Substitutions in a minibinder against 3-hydroxyacyl-CoA dehydrogenase

The target was a 3-hydroxyacyl-CoA dehydrogenase from Actinomycetes, possibly a single domain of it.

Target sequence: MPEHDVLRTDLPDPGPWAALLARAIVEVVTGARQAPQLRRWLLPDLYAALVGVHLSPCARGTTPIHVRTCAIDEKHTEVAVIVATATRTYALALRLEEYRGRWMTTALELA

Starting binder sequence: MIKYYFSFDREKLTKEEVLEKAKKSKSKVYVEKFVPNGKYEIIIFIEDGILYLFIIDLETDDVVINREIRLKQ

Predicted complex (target, then binder):
């Protein structure tokens, strides 16, 4: 998990950040990661919705293989991420917004 | 309050409808094909203060992601 920038000094580059977060999201919904590890990076109601999602289990092989960002401004980026697992490929759309010096996920779609 | 969104189901647009909408856009359109796994096409554009983001699975021709995001206000 991204662990820096909680000191509110700099925002990380949103592309690499989104790739790591998307990997972690897929790991949560496929059972390879404990959901609370993501709690601080998602709005509360988004986190609650994610906790209820259970997709086909996948123990290994979760990898972000493509990231496309669209920077709306310096504090708001829309991102598409393609994440591969051993069993299938997932597409994610994320909305990243600045919150207290870090990226907060304020919208998420997973297919 | 910042709105957030999580969904597995979206209103279905066909690939052709998505491409037609993108052609009519006056903003910058990002279209790329992603080849190694799944073969996706990602289309992003902004029109009238709305960001549109589409992801198309080119093996099935399904639009698997269809987002409309109102930009601020």
């Amino acid at each position: 998990m991204p662990e820096h920038d909680v000191l509110r000094t700099d925002l990380p580059d949103p592309g690499p950040w989104a790739a790591l977060l998307a990997r972690a999201i897929v790991e949560v919904v496929t059972g390879a990661r404990q959901a609370p590890q993501l709690r601080r990076w998602l709005l509360p109601d988004l986190y609650a919705a994610l906790v209820g999602v259970h997709l086909s289990p996948c123990a290994r092989g979760t990898t972000p293989i493509h990231v496309r960002t669209c920077a709306i401004d310096e504090k708001h980026t829309e991102v598409a991420v393609i994440v591969a697992t051993a069993t299938r490929t997932y597409a994610l759309a994320l909305r990243l917004e600045e919150y207290r010096g870090r990226w907060m996920t304020t919208a998420l779609e997973l297919a | 309050m910042i709105k957030y969104y999580f969904s597995f189901d979206r209103e279905k647009l066909t690939k052709e409808e998505v491409l037609e909408k993108a052609k009519k856009s006056k903003s910058k359109v990002y279209v790329e094909k992603f080849v190694p796994n799944g073969k996706y096409e990602i289309i992003i554009f902004i029109e009238d203060g709305i960001l549109y983001l589409f992801i198309i699975d080119l093996e099935t021709d399904d639009v698997v992601i269809n987002r409309e995001i109102r930009l601020k206000q």

All structures and binding outcomes here were predicted by computer, and none was measured in an experiment.

The first step made Y5N in the binder, at a loop tyrosine that only grazed target T106 and A107. Following this substitution, the target was predicted to be bound about as well as by the starting design, which remained the baseline. The asparagine lay against target E109, and nearby contacts were both gained and lost. The tyrosine had probably contributed little in this pose.

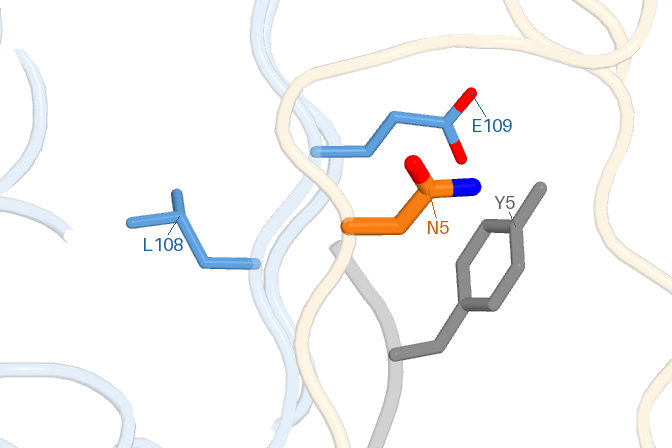
Y5N near target L108 and E109, with the old binder laid onto the new pose, the old side chain in gray, the new one in orange and target residues in blue. Each close-up shows one of several predicted models, with close polar atoms joined by dashes; the discussion ignores those that don't recur across predictions.

Step 2 combined F6M+E32F+I42T. Loop residue F6 had no steady contact. E32, in the binder's first strand, hydrogen-bonded to target H66 and formed a salt bridge with R68, while I42, in the second strand, rested on target A80. The combination lowered predicted affinity and was dropped. No reliable pose emerged. Phenylalanine cannot make the glutamate's polar bonds, which may have mattered, but the three effects could not be separated.

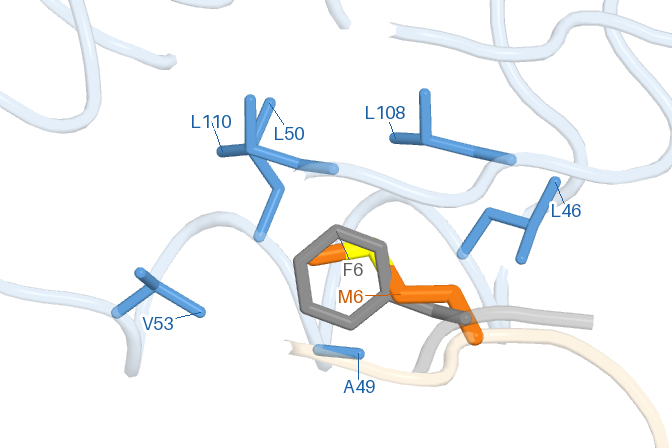
F6M with target L46, A49, L50, V53, L108 and L110.

Step 3 was F34W+N37I+I55F. F34, in the first strand, lay against target H66 and I82, loop residue N37 brushed target I65, and I55, in the third strand, met target I82 and A91. This mutant looked like a setback in the prediction and was discarded. Its placement on the target was uncertain. Enlarging two side chains that shared target I82 may have crowded that surface.

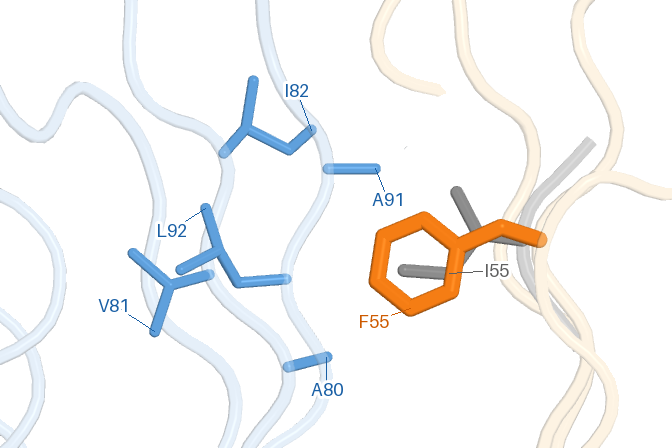
I55F with target A80, V81, I82, A91 and L92.

Step 4 made Y4F, at a loop tyrosine that touched target L43, D45 and L46 and hydrogen-bonded to D45. The computed outcome was no real change in binding, so the baseline stood. The pose shifted, and the phenylalanine settled among target A49, L50, V53, L108 and L110. This hydrophobic packing plausibly offset the lost hydrogen bond.

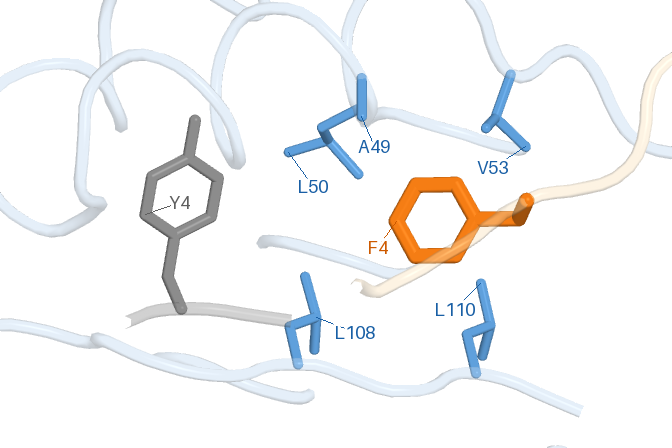
Y4F with target A49, L50, V53, L108 and L110, with the old binder laid onto the new pose.

Step 5, N66Q, lengthened a residue in the binder's fourth strand that made only glancing contact with target E109. It was predicted to be beneficial for binding and became the baseline. The glutamine also barely reached E109, so its own contacts did not explain the gain. The pose shifted, however, bringing binder V64 onto target A111 and binder I65 onto target L92 while some other contacts loosened. The benefit may have come from this reseating.

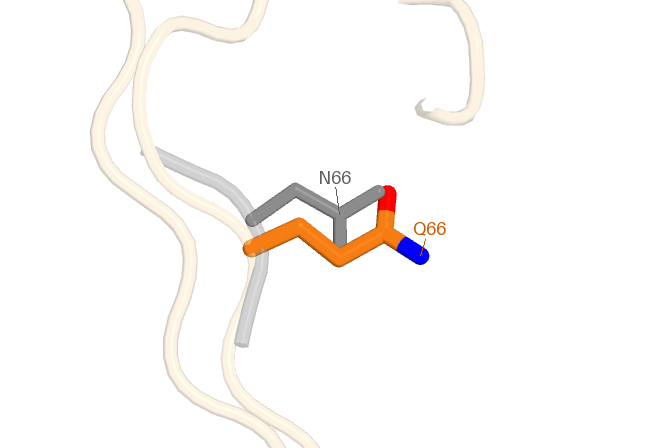
N66Q, with no target residue close enough to be drawn.

Step 6 tried Y4F+I42E+L71H. Y4 now sat on target V53 and L108, I42 lightly touched target H66 and A80, and loop residue L71 leaned on target I72. The target was predicted to be bound less well than by the baseline, which was kept. F4 again found the hydrophobic patch, and E42 bonded to target H66 and R68. But the pose moved, binder E32 lost its hydrogen bond to H66, and H71 had no steady partner. The new glutamate may have competed with E32.

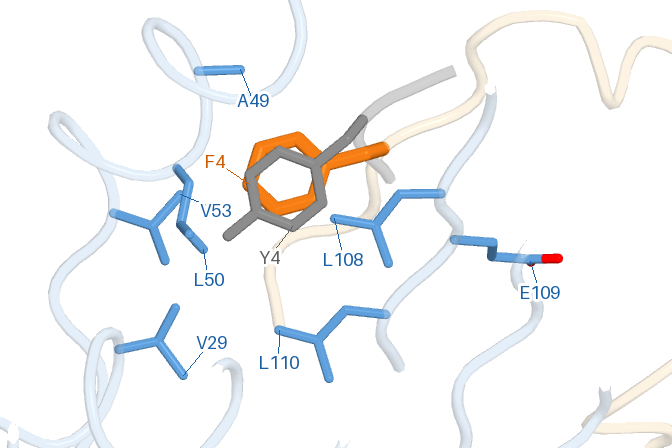
Y4F with target V29, A49, L50, V53, L108, E109 and L110.

Step 7 paired E32F+I65F. E32 still engaged target H66 and R68, and binder I65, in the fourth strand, nestled against target A91, L92, A93 and E109. The pair sharply lowered predicted affinity and was rejected. The model could not place the binder with confidence. Lost polar bonds at position 32, a ring too bulky for position 65, or both could have been responsible.

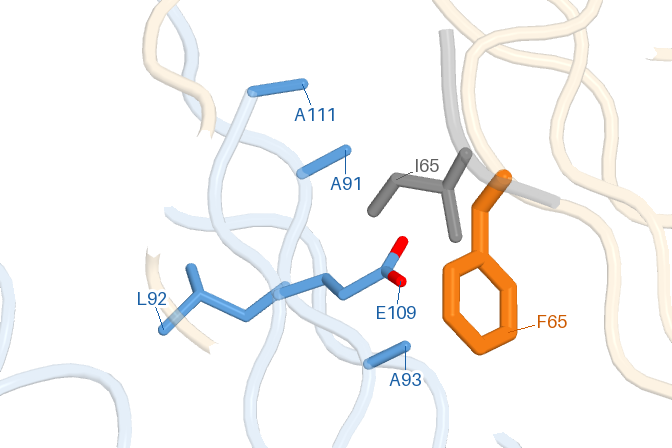
I65F with target A91, L92, A93, E109 and A111.

Step 8 was Y5F+Y30E+E32L. Y5 shared a backbone hydrogen bond with target L108. Y30, in the first strand, lay along target R68 and hydrogen-bonded to it, beside E32 and its bonds to target H66 and R68. The mutant looked weaker in the model and was set aside. F5 reached target A49, L50, L108 and E109, and E30 formed a salt bridge with R68, but L32 held nothing steadily. Moving the negative charge along the strand apparently did not replace what the original pair supplied.

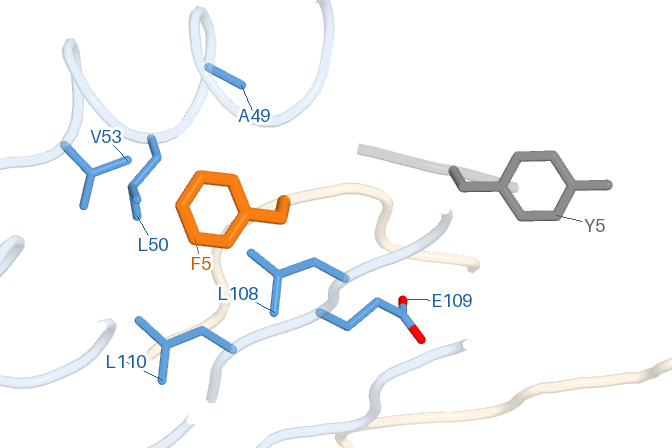
Y5F with target A49, L50, V53, L108, E109 and L110, with the old binder laid onto the new pose.

Step 9 made I42T alone, at the isoleucine that skimmed target H66 and A80. The computed outcome was a large loss of binding, and the baseline was unchanged. The threonine still grazed A80, and the modest contact changes did not explain so large a drop. Isoleucine may have filled space at the interface or supported neighboring binder side chains in a way that a smaller, polar residue could not.

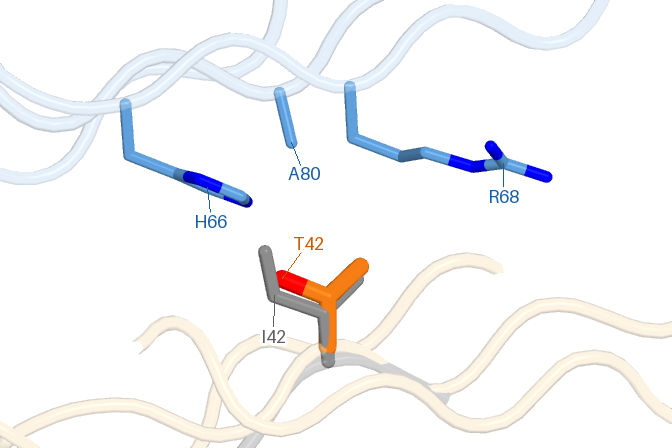
I42T with target H66, R68 and A80.

Step 10 combined Y4D+E32N+Q73G. Y4 rested on target V53 and L108, E32 bridged target H66 and R68, and the terminal Q73 had no steady contact. The set was predicted to be detrimental to binding and was not kept. Neither D4 nor G73 held the target. N32 preserved the hydrogen bond to H66 but not the salt bridge, and binder Y30 lost its hydrogen bond to R68. A weaker grip on the arginine and a charge in place of a hydrophobic contact were both plausible costs.

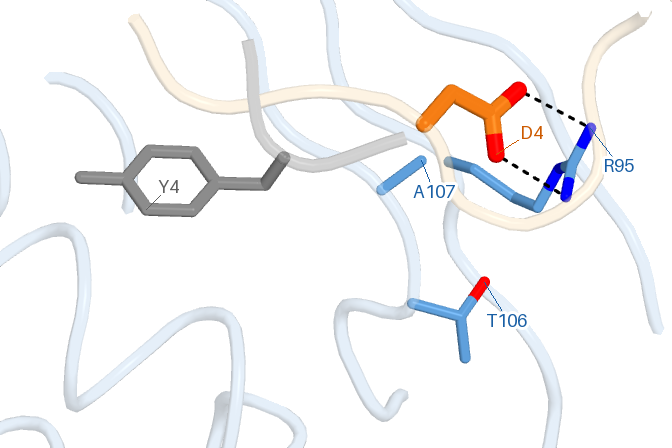
Y4D with target R95, T106 and A107, with the old binder laid onto the new pose.

Step 11, E32D+I42M, shortened the glutamate that bonded to target H66 and R68 and replaced the isoleucine near target H66 and A80. The target was predicted to be bound worse than by the baseline, so both were dropped. M42 packed against target R68 and A80, but D32 scarcely reached H66. Since aspartate kept the charge yet lost the bonds, reach seemed important at position 32, although the methionine could have shared the blame.

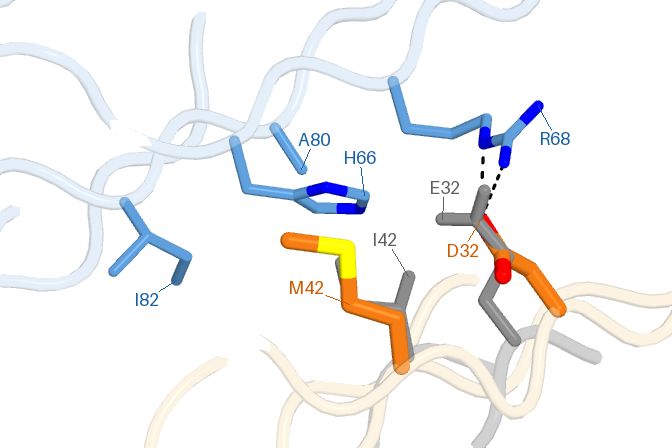
I42M and E32D with target H66, R68, A80 and I82.

Step 12 made M1Q, at the binder's N-terminal residue, which lay on target A111. It left predicted affinity essentially unchanged and was not adopted. The glutamine only brushed target R88, suggesting that the methionine's contact had been worth little.

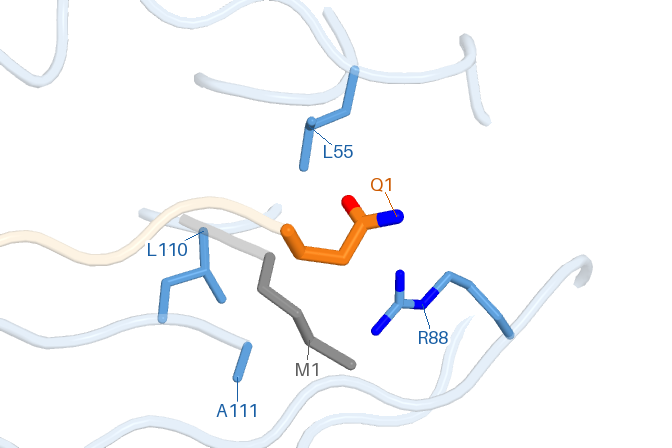
M1Q with target L55, R88, L110 and A111.

Step 13, I2V, trimmed a loop residue that touched target L55. In the prediction this mutant looked like a wash, and the baseline stayed. The valine had no steady contact, so packing against L55 was probably dispensable too.

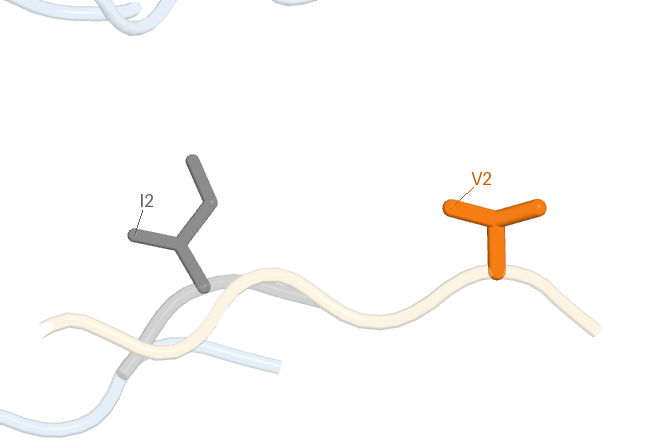
I2V, with the old binder laid onto the new pose and no target residue close enough to be drawn.

Step 14, Y4F+Y40F, removed two hydroxyl groups. Y4 contacted target V53 and L108. Y40, in the second strand, lay on target I82, T89 and A91 and hydrogen-bonded to the T89 backbone. The computed outcome was a gain in binding, and the pair entered the baseline. F4 kept V53, while F40 gave up the hydrogen bond and added target Y90 to its packing. Binder F34 settled on target H66 and I82, and binder Y30 moved its hydrogen bond from target R68 to H66. Closer packing around F40 was a possible reason, but Y4F had been neutral only on an earlier baseline, so neither substitution could take sole credit.

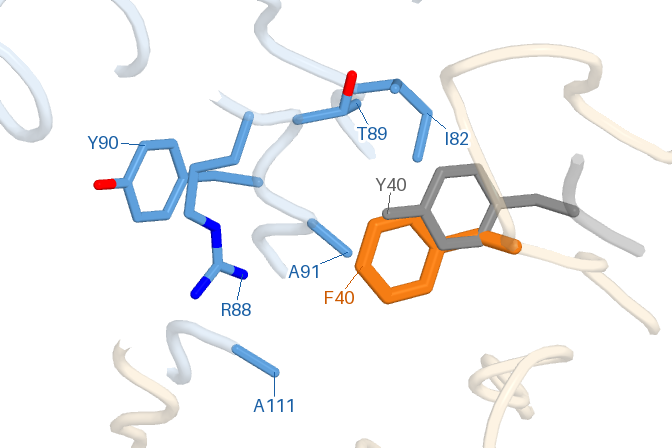
Y40F with target I82, R88, T89, Y90, A91 and A111.

Step 15 tried Y30N+E32L. Both original residues now hydrogen-bonded to target H66, and Y30 also lay against target R68. The pair was predicted to be strongly detrimental to binding and was discarded. Neither replacement kept a steady contact. Asparagine was probably too short and leucine had no polar group to offer, so the binder lost both hydrogen bonds to H66 at once.

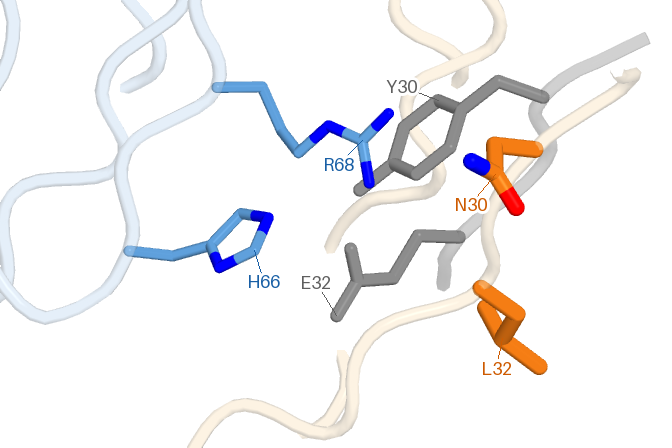
Y30N and E32L with target H66 and R68.

Step 16 combined M1Q+P36I+I69A. M1 now only grazed target R88, loop residue P36 had no steady contact, and I69, in the fourth strand, touched target I72 and E78. The target was predicted to be bound better, and all three joined the baseline. Q1 still grazed R88, and A69 kept both partners despite its smaller size. The I36 backbone hydrogen-bonded to target T89, neighboring binder N37 engaged target T85 and R88, and binder K12 gained a salt bridge with target E109. Replacing proline frees a backbone NH and relaxes the chain, which may have let the loop pair with the target, though P36I was never tested alone.

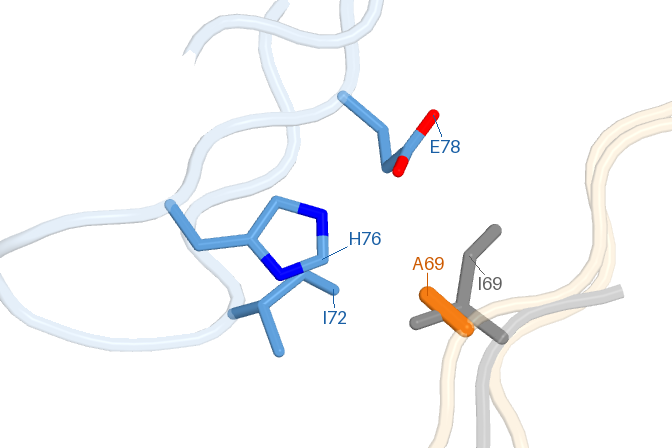
I69A with target I72, H76 and E78.

Step 17 was S7Y+E32Y+F40N. Loop residue S7 had no steady contact, E32 hydrogen-bonded to target H66, and F40 covered target T89, Y90 and A91. The combination greatly lowered predicted affinity and was rejected. No dependable pose was found. Removing the ring at position 40 and adding a bulky one at position 32 may each have disturbed the fit.

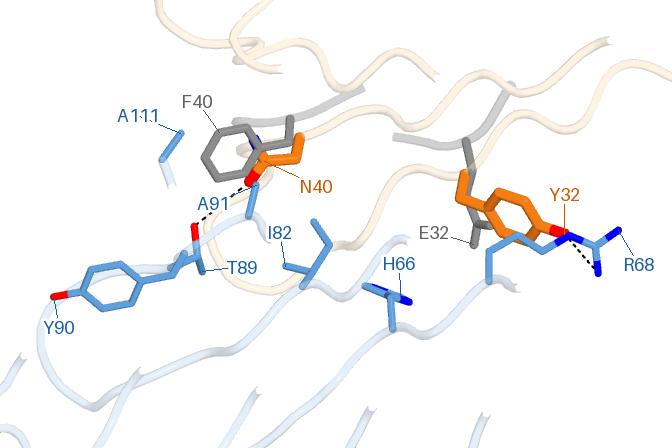
F40N and E32Y with target H66, R68, I82, T89, Y90, A91 and A111.

The best design overall was the one from step 16, carrying M1Q+Y4F+P36I+Y40F+N66Q+I69A. It was predicted to bind far better than the starting design, with a confidently modelled interface.

Final binder sequence: QIKFYFSFDREKLTKEEVLEKAKKSKSKVYVEKFVINGKFEIIIFIEDGILYLFIIDLETDDVVIQREARLKQ

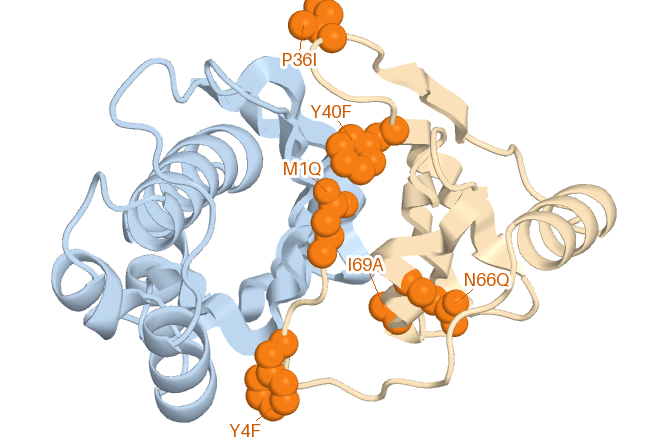
The whole final complex, with the target in pale blue, the binder in pale orange and the side chains that differ from the start as orange spheres.

The predictions favored a binder that covered the target's strands with well-fitted hydrophobic side chains. Binder F34 and I42 met target I82, F40 lay over target T89 to A91, and I55 and I65 met target A91, with I65 extending to L92 and A93. Binder I44, L51, A69 and L71 covered the region of target C70 and I72. Isoleucine was preferred at position 42, where threonine alone caused a large predicted loss. Designs with larger rings at positions 34 and 55, a ring at 65 or asparagine at 40 fared worse, always alongside other substitutions.

Around this center, the predictions favored polar groups with enough reach. Binder Y30 and E32 held target H66, with Y30 also against R68, and every design that replaced E32 did worse, although none changed it alone. Binder R67 paired with target E78 and E109, binder K12 with E109, and binder K72 with target D73. Glutamine was favored over asparagine at position 66, and the best design had a proline-free loop at positions 36 and 37 that bonded to target T89. The N-terminal positions tolerated more change, with tyrosine or phenylalanine acceptable at position 4. The main things to avoid, by these predictions, were polar residues or extra bulk in the hydrophobic center, and short or nonpolar side chains facing target H66 and R68.